# Fitting a Helical Minibinder to a Tetratricopeptide Repeat Protein

A surface that mixes aromatic and aliphatic side chains with charged ones poses a double problem. A binder must cover the nonpolar groups, yet any charge it shields from water needs a polar partner. The target here, a tetratricopeptide repeat protein from *Priestia*, presented such a surface to a 65-residue minibinder.

Target sequence: MIQIDPEKQVRMEKYKTKSDECFGNNDYETSIDLLVQAWGEIPQPKGLYPDTYNIVRDIIDTFTVIKNYKSAKQWLNHLYTSDFERIDDGEREFLSGTIYYELGELNVAKEFFDIANKKSEGRSFEGQDVKYIKLLKGS

Starting binder sequence: MSTYERLLYRLFEELVENFPPTEASVFYLKKFLDKIKFDADEDFDDELEELEEQLEEFEEEYEEQ

Co-folded model of the target and the binder:
């Protein structure tokens, strides 16, 4: 079992808690900054630690809330390397697809959506904006 | 080679360049390479061989410490 240094663990948890509070108050930029600080407490290789995937996903999601897709895109690499146990569920491919879609890179988005659909058997698209599934199924 | 396969290849190379040469890093890279092999098409074999060589070199750096 891989454990973070106790002092770093405490700081990471404090940053995560404060970030949740900021997010709940619609202070998304502070929320992101605190999540980045939490992420910074995790040593390399970060993908071996259980908190990494959720922290990176939350960073990406919060950038998406404020429609900063360029910044969200910069975090996709960290998402892919953050948890090899979840690499088969299609979530990171779906998120990648949505970000490339919003940036106008539709051919790339379609590639990621194809993979997300295969891995999730369509579940990634449930409850999401229909434009994403329309791109996947369009010609 | 698809955009997805290029992403996986580049991510592996980035990790090899930036990870400390520790037992934990070697373990992670082996797991990641196994996943790349699972997701890749048969036309990715040359790239997989290159990644395996990079992992071997990384592992040698760890063992020399």
């Amino acid at each position: 079992m891989i454990q973070i240094d106790p002092e770093k663990q405490v700081r990471m948890e404090k940053y995560k808690t404060k970030s949740d509070e900021c997010f709940g108050n619609n202070d998304y930029e502070t929320s992101i900054d605190l999540l980045v600080q939490a992420w910074g407490e995790i040593p390399q290789p970060k993908g071996l630690y259980p908190d990494t995937y959720n922290i990176v996903r939350d960073i990406i999601d919060t950038f998406t809330v404020i429609k900063n897709y360029k910044s969200a895109k910069q975090w996709l690499n960290h998402l892919y390397t953050s948890d090899f146990e979840r690499i088969d569920d299609g979530e990171r491919e779906f998120l990648s697809g949505t970000i490339y879609y919003e940036l106008g890179e539709l051919n790339v988005a379609k590639e990621f959506f194809d993979i997300a659909n295969k891995k999730s058997e369509g579940r990634s698209f449930e409850g999401q904006d229909v434009k994403y599934i329309k791109l996947l199924k369009g010609s | 080679m698809s955009t997805y396969e290029r992403l996986l290849y580049r991510l592996f190379e980035e990790l090899v360049e930036n990870f400390p040469p520790t037992e934990a890093s070697v373990f992670y890279l082996k797991k990641f390479l196994d996943k790349i092999k699972f997701d890749a098409d048969e036309d990715f074999d040359d790239e997989l061989e290159e990644l395996e060589e990079q992992l071997e070199e990384f592992e040698e750096e760890y063992e020399e410490q």

Every structure and every effect on binding described here was computed, not measured. Each step changed the working design, meaning the best binder so far, and was judged against it.

## Step 1: L7→F and F19→M

The binder changes L7→F, in the first helix, and F19→M, in the following loop, left computed binding about the same. One added an aromatic ring and the other replaced a ring with a flexible chain. Neither the starting binder nor this variant could be placed reliably on the target, so contacts offered no explanation. The starting sequence remained the working design.

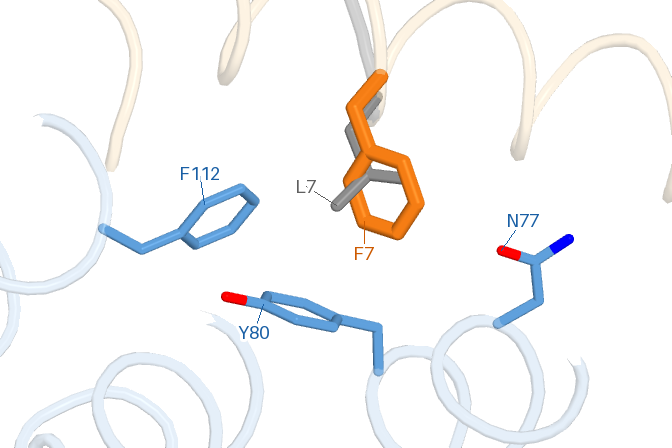
Binder change L7→F near target N77, Y80 and F112, with the old side chain in gray, the new one in orange and target residues in blue. These views use one predicted model apiece and draw its polar contacts as dashes; the description keeps to bonds found in a majority of the models.

## Step 2: T3→V and K35→F

Pairing T3→V in the first helix with K35→F in the second was predicted to make little difference to binding. Both replaced polar side chains with nonpolar ones, but the binder's position on the target stayed uncertain. Neither was kept.

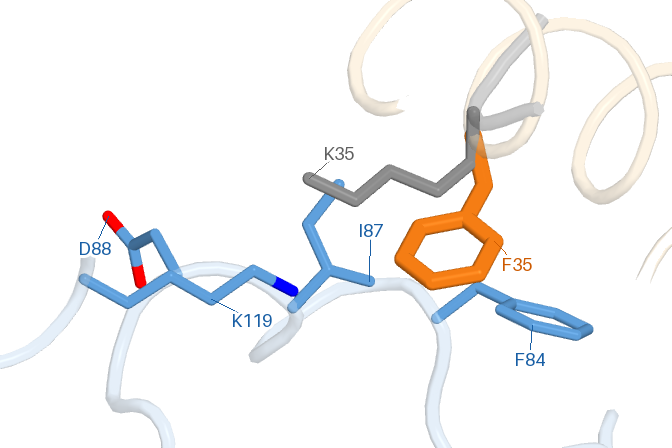
Binder change K35→F with target F84, I87, D88 and K119.

## Step 3: D39→E

D39→E, in the second helix, was computed to be roughly neutral. Glutamate carries the same charge as aspartate but reaches one methylene farther, and here it formed a salt bridge with target K119. The original aspartate had no dependable placement for comparison, and the working design stayed as it was.

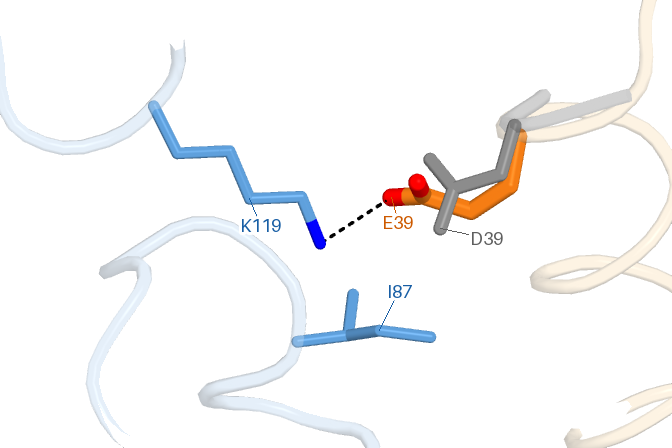
Binder change D39→E beside target I87 and K119.

## Step 4: F19→D

With the loop change F19→D, computed binding went down. A large hydrophobic ring had given way to a small acid that is costly to remove from water. Because the binding arrangement was uncertain both before and after, no particular contact explained the decline. F19 was retained.

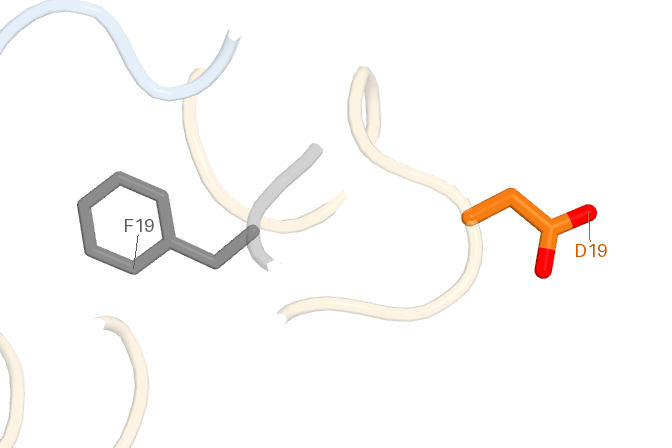
Binder change F19→D, with the old binder laid onto the new pose and no target residue near enough to draw.

## Step 5: T3→S and K31→H

T3→S in the first helix and K31→H in the second were expected to leave affinity essentially unchanged. Binder S3 hydrogen-bonded to target E111 through both backbone and side chain, while H31 rested against target F84. Plausible as they looked, these contacts brought no clear advantage over the poorly defined starting complex, and the pair was set aside.

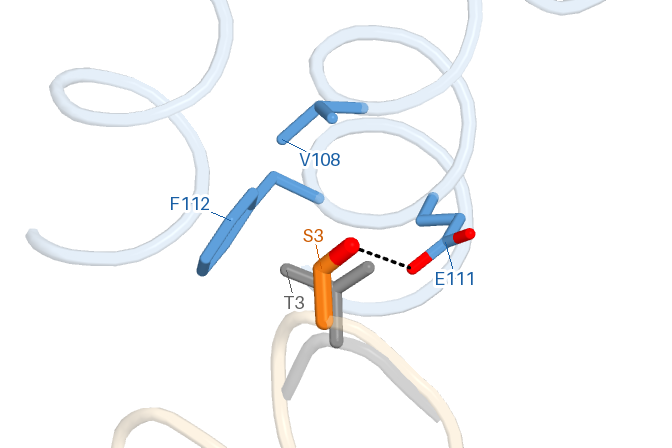
Binder change T3→S with target V108, E111 and F112.

## Step 6: A24→V and K35→V

Two changes in the second helix, A24→V and K35→V, scarcely moved computed binding. Valine adds a compact nonpolar surface, although its branching near the backbone is generally unwelcome in helices. The binder still lacked a well-defined position, and neither valine was adopted.

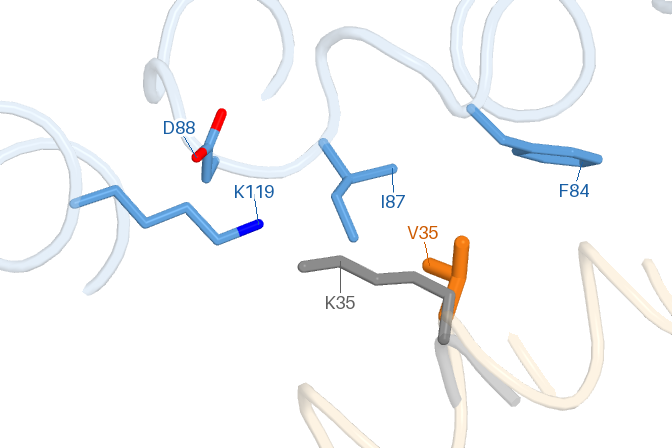
Binder change K35→V with target F84, I87, D88 and K119.

## Step 7: Y4→K and N18→E

Y4→K and N18→E, both in the first helix, were predicted to boost binding greatly. Where the tyrosine's placement had been uncertain, binder K4 lay against target Y80, F112 and I115 and formed a salt bridge with target E93, despite the nearby positive charge of target K119.

Lysine plausibly suited this spot because its hydrocarbon stem can line nonpolar groups while its tip meets an acid. Binder E18 made no persistent target contact. K4 thus offered the more visible explanation, but the two changes were not separated. Both entered the working design.

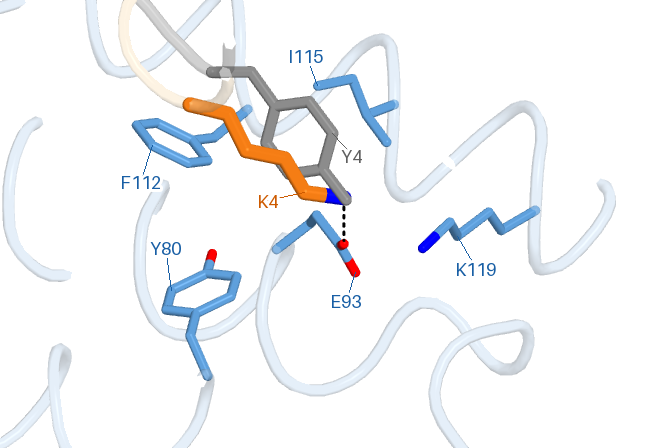
Binder change Y4→K among target Y80, E93, F112, I115 and K119.

## Step 8: K35→F

When K35→F was made alone in the second helix, computed binding went up sharply. The lysine had touched target F84 and I87. Phenylalanine kept both neighbors and also reached target Y80 and R92, suggesting that a flat, uncharged ring filled this largely hydrophobic patch better.

The change was carried forward. It had brought no gain alongside T3→V in step 2, so its value apparently depended on the rest of the binder.

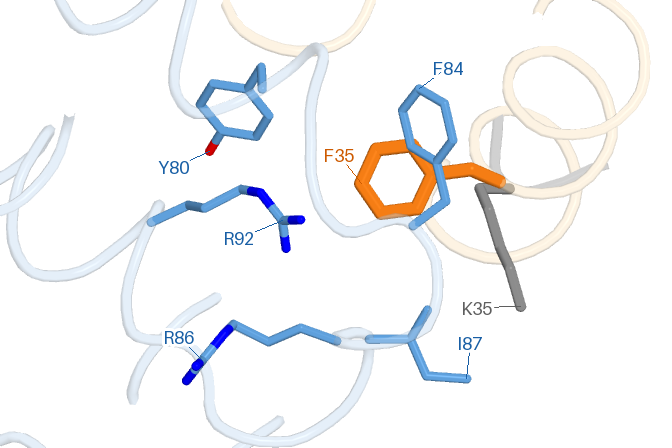
Binder change K35→F among target Y80, F84, R86, I87 and R92.

## Step 9: T3→A and Y28→F

The combination of T3→A in the first helix and Y28→F in the second was computed to be unfavorable. Binder T3 had nestled against target V108 and F112 and hydrogen-bonded to E111 through side chain and backbone. Alanine preserved only the backbone bond.

At binder position 28, the ring stayed against target P45, G47, L48 and F84, but a hydrogen bond to the backbone of target T81 became a simple packing contact. Losing both hydroxyl groups may have been too costly, and the pair was rejected.

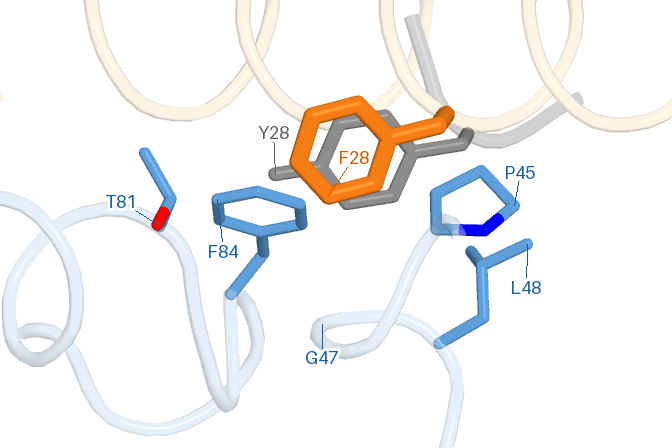
Binder change Y28→F with target P45, G47, L48, T81 and F84.

## Step 10: T3→A and A24→N

Combining T3→A with A24→N, in the second helix, left expected affinity about level. Binder A3 again lacked the V108 contact and the side-chain bond to target E111, but it held the backbone bond and this time still touched F112. Binder position 24 shifted its contact from target P45 to L48. The threonine hydroxyl appeared dispensable in this setting, although compensation by N24 was possible. Neither change was kept.

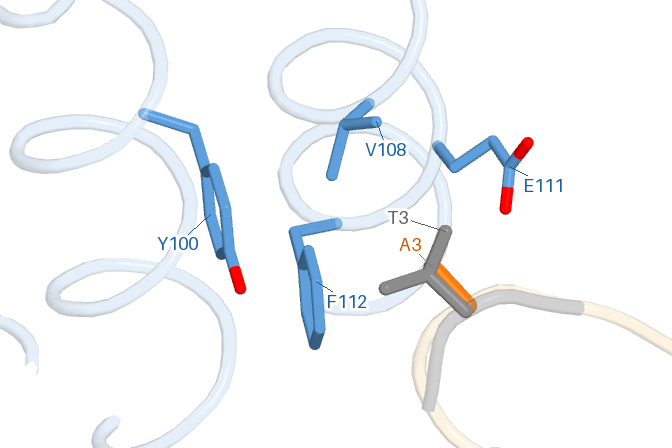
Binder change T3→A with target Y100, V108, E111 and F112.

## Step 11: S2→T and A24→N

No appreciable shift in binding was predicted for S2→T, just ahead of the first helix, together with A24→N. Either residue at binder position 2 only grazed target E111. Binder N24 touched target I2 and L48 in place of the alanine's contact with P45, apparently an even exchange. The working design was unaltered.

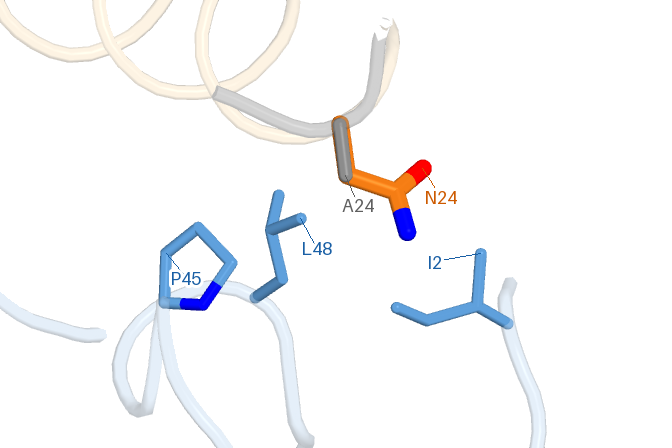
Binder change A24→N with target I2, P45 and L48.

## Step 12: L11→I and V16→I

L11→I and V16→I, both in the first helix, were predicted to diminish binding. Binder L11 had spanned target N77 and T81, whereas isoleucine reached only N77. The two side chains have the same atoms but branch at different points, which may have spoiled the fit. Position 16 had no lasting target contact in either form, though an effect within the binder could not be excluded. Both changes were discarded.

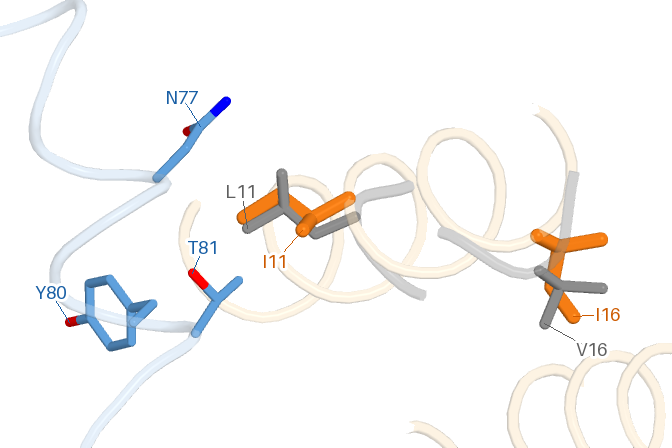
Binder changes L11→I and V16→I, shown with target N77, Y80 and T81.

## Step 13: T3→A and K4→M

The adjacent first-helix changes T3→A and K4→M were expected to reduce affinity severely. Methionine lay against target Y80, E93, F112 and I115, but it could not reproduce the lysine's salt bridge to E93. Alanine gave up target V108 and the side-chain bond to E111. Elsewhere, binder F35 lost target R92, while binder F38 gained target D88.

Since T3→A had been tolerated in step 10, the missing charge was the likelier cause, although K4→M was not tested alone. The working design kept T3 and K4.

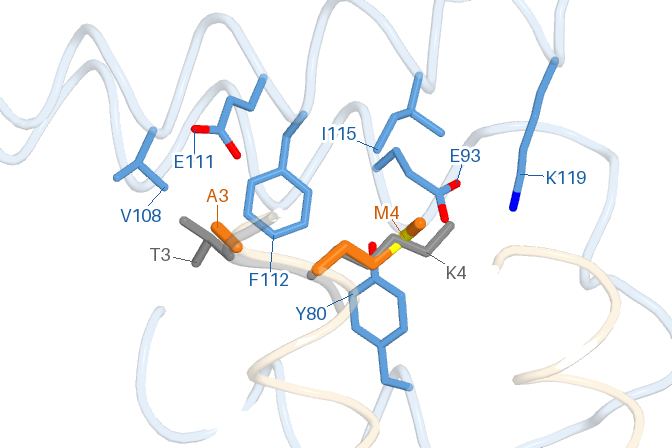
Binder changes K4→M and T3→A with target Y80, E93, V108, E111, F112, I115 and K119.

## Step 14: A24→E and Y28→F

Computed binding fell when A24→E accompanied Y28→F in the second helix. Binder E24 touched target P45, as alanine had, and F28 again traded the hydrogen bond to target T81 for packing. Farther away, binder L7 parted from target Y80 and binder F35 from target R92, while binder F38 met target D88. An acid beside a nonpolar proline may have unsettled the fit, but the contribution of each change was unresolved. Neither was adopted.

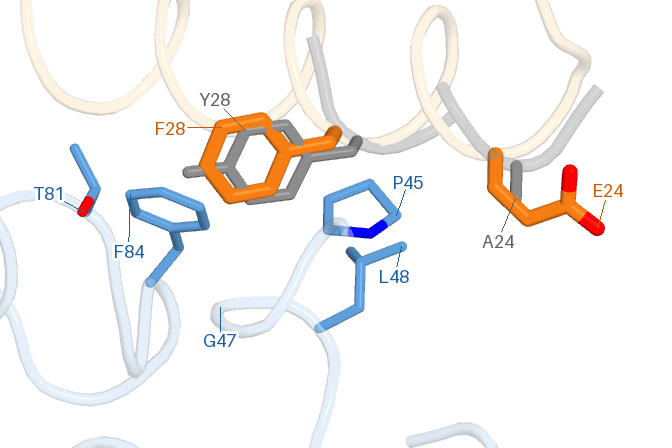
Binder changes Y28→F and A24→E with target P45, G47, L48, T81 and F84.

## Step 15: T3→W and F35→W

Placing a tryptophan in each helix, through T3→W and F35→W, was computed to be strongly unfavorable. Binder W3 touched target V108 and E111 and kept the backbone hydrogen bond, but lost the side-chain bond and the contact with F112. Binder W35 retained target Y80, F84 and I87 but not R92. A salt bridge from binder K31 to target E85 also disappeared. One or both rings were probably too bulky, and the pair was dropped.

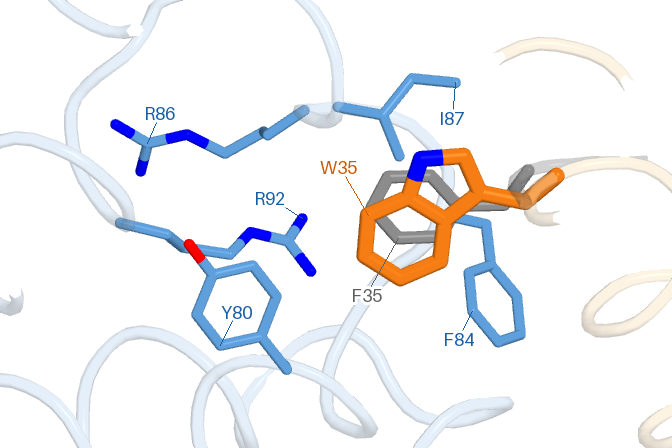
Binder change F35→W among target Y80, F84, R86, I87 and R92.

## Step 16: F19→W

F19→W, in the loop between the helices, was predicted to diminish binding greatly. Both rings leaned on target P45, so the contacts did not explain the loss. Together with the decline for aspartate in step 4, the result suggested a preference for a nonpolar residue of moderate size. F19 stayed.

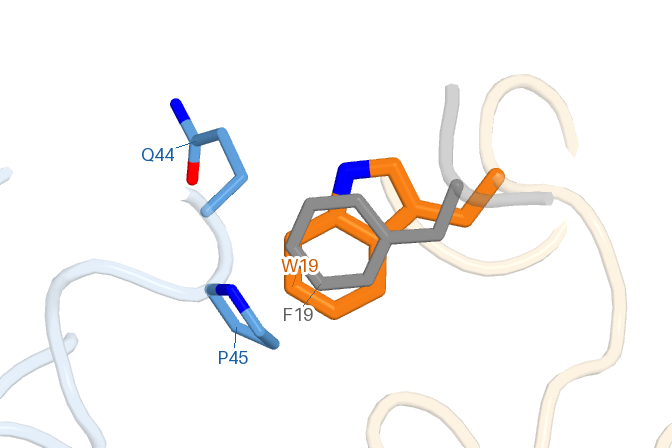
Binder change F19→W beside target Q44 and P45.

## Step 17: Y28→F

On its own, Y28→F was computed to be about neutral. The ring kept its place against target P45, G47, L48 and F84, and touched T81 without the former hydrogen bond. Binder L7 lost target Y80, and binder K31 lost its salt bridge to target E85.

The tyrosine hydroxyl therefore seemed unnecessary, and the declines in steps 9 and 14 probably involved the accompanying changes. The working design remained that of step 8.

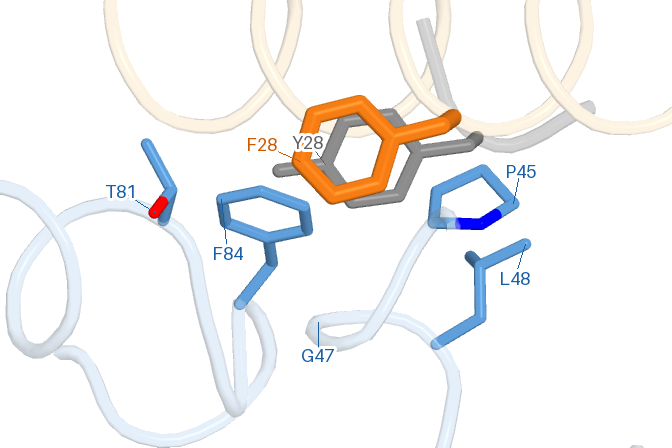
Binder change Y28→F against target P45, G47, L48, T81 and F84.

## Step 18: Y28→F and D39→E

Together, Y28→F and D39→E in the second helix were expected to enhance affinity. Binder F28 made the same contacts as in step 17. Like the aspartate before it, binder E39 formed a salt bridge with target K119 while lying near the negative charge of target E93.

Comparison with step 17 pointed to D39→E, at least in the presence of F28, although it had done little for the starting binder in step 3. Its longer reach may have balanced attraction and repulsion better, but the unchanged partners did not establish this. Both changes were kept.

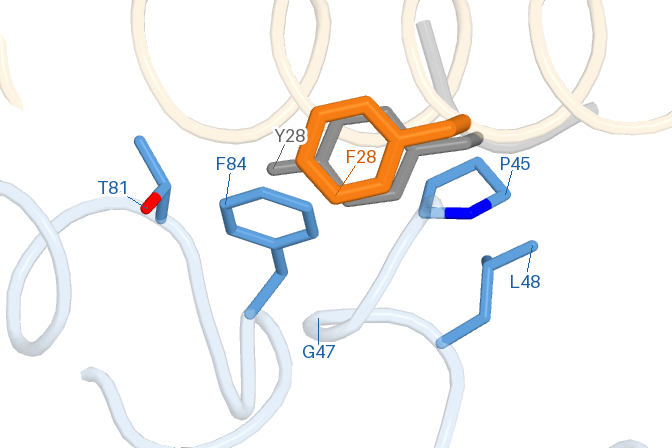
Binder change Y28→F near target P45, G47, L48, T81 and F84.

## The final design

Step 18 gave the best design overall, carrying Y4→K, N18→E, Y28→F, K35→F and D39→E. Its interface was modelled with confidence, and its predicted binding was far better than that of the start.

Final binder sequence: MSTKERLLYRLFEELVEEFPPTEASVFFLKKFLDFIKFEADEDFDDELEELEEQLEEFEEEYEEQ

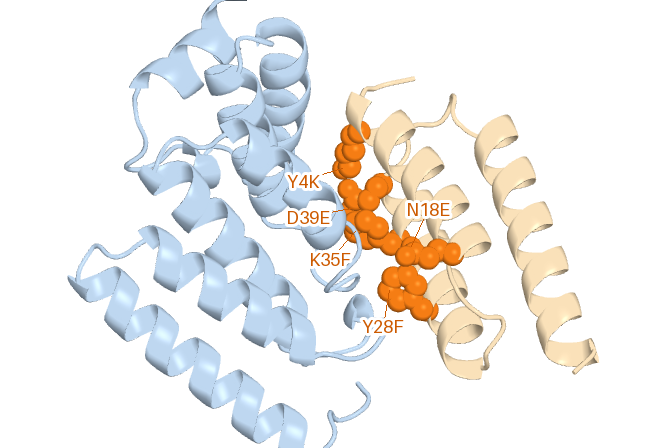
The whole final complex, with the target in pale blue, the binder in pale orange and side chains that differ from the start as orange spheres.

## What this target wants from a binder

The predictions favored a hydrophobic center flanked by paired charges. On the binder's first helix, L7 and L8 covered target Y80, and L11 spanned N77 and T81. On the second, F28, F32 and F35 gathered around target F84, with F27 on target L48 and F38 on target I87. Phenylalanine was the preferred residue at binder positions 19 and 35, while position 28 accepted either phenylalanine or tyrosine.

The favored charges were a lysine at binder position 4, facing target E93, and a glutamate at position 39, facing target K119. A small residue at position 3 suited the approach to target E111, with threonine offering both packing and a side-chain hydrogen bond. Binder E18 was retained without a demonstrated role.

The predictions argued most directly against tryptophan or aspartate at position 19. Paired changes also cautioned against removing the charge at position 4, placing tryptophan at 3 and 35, introducing isoleucine at 11 and 16, and combining F28 with either A3 or E24. Throughout, the computed value of a side chain depended on the binder around it.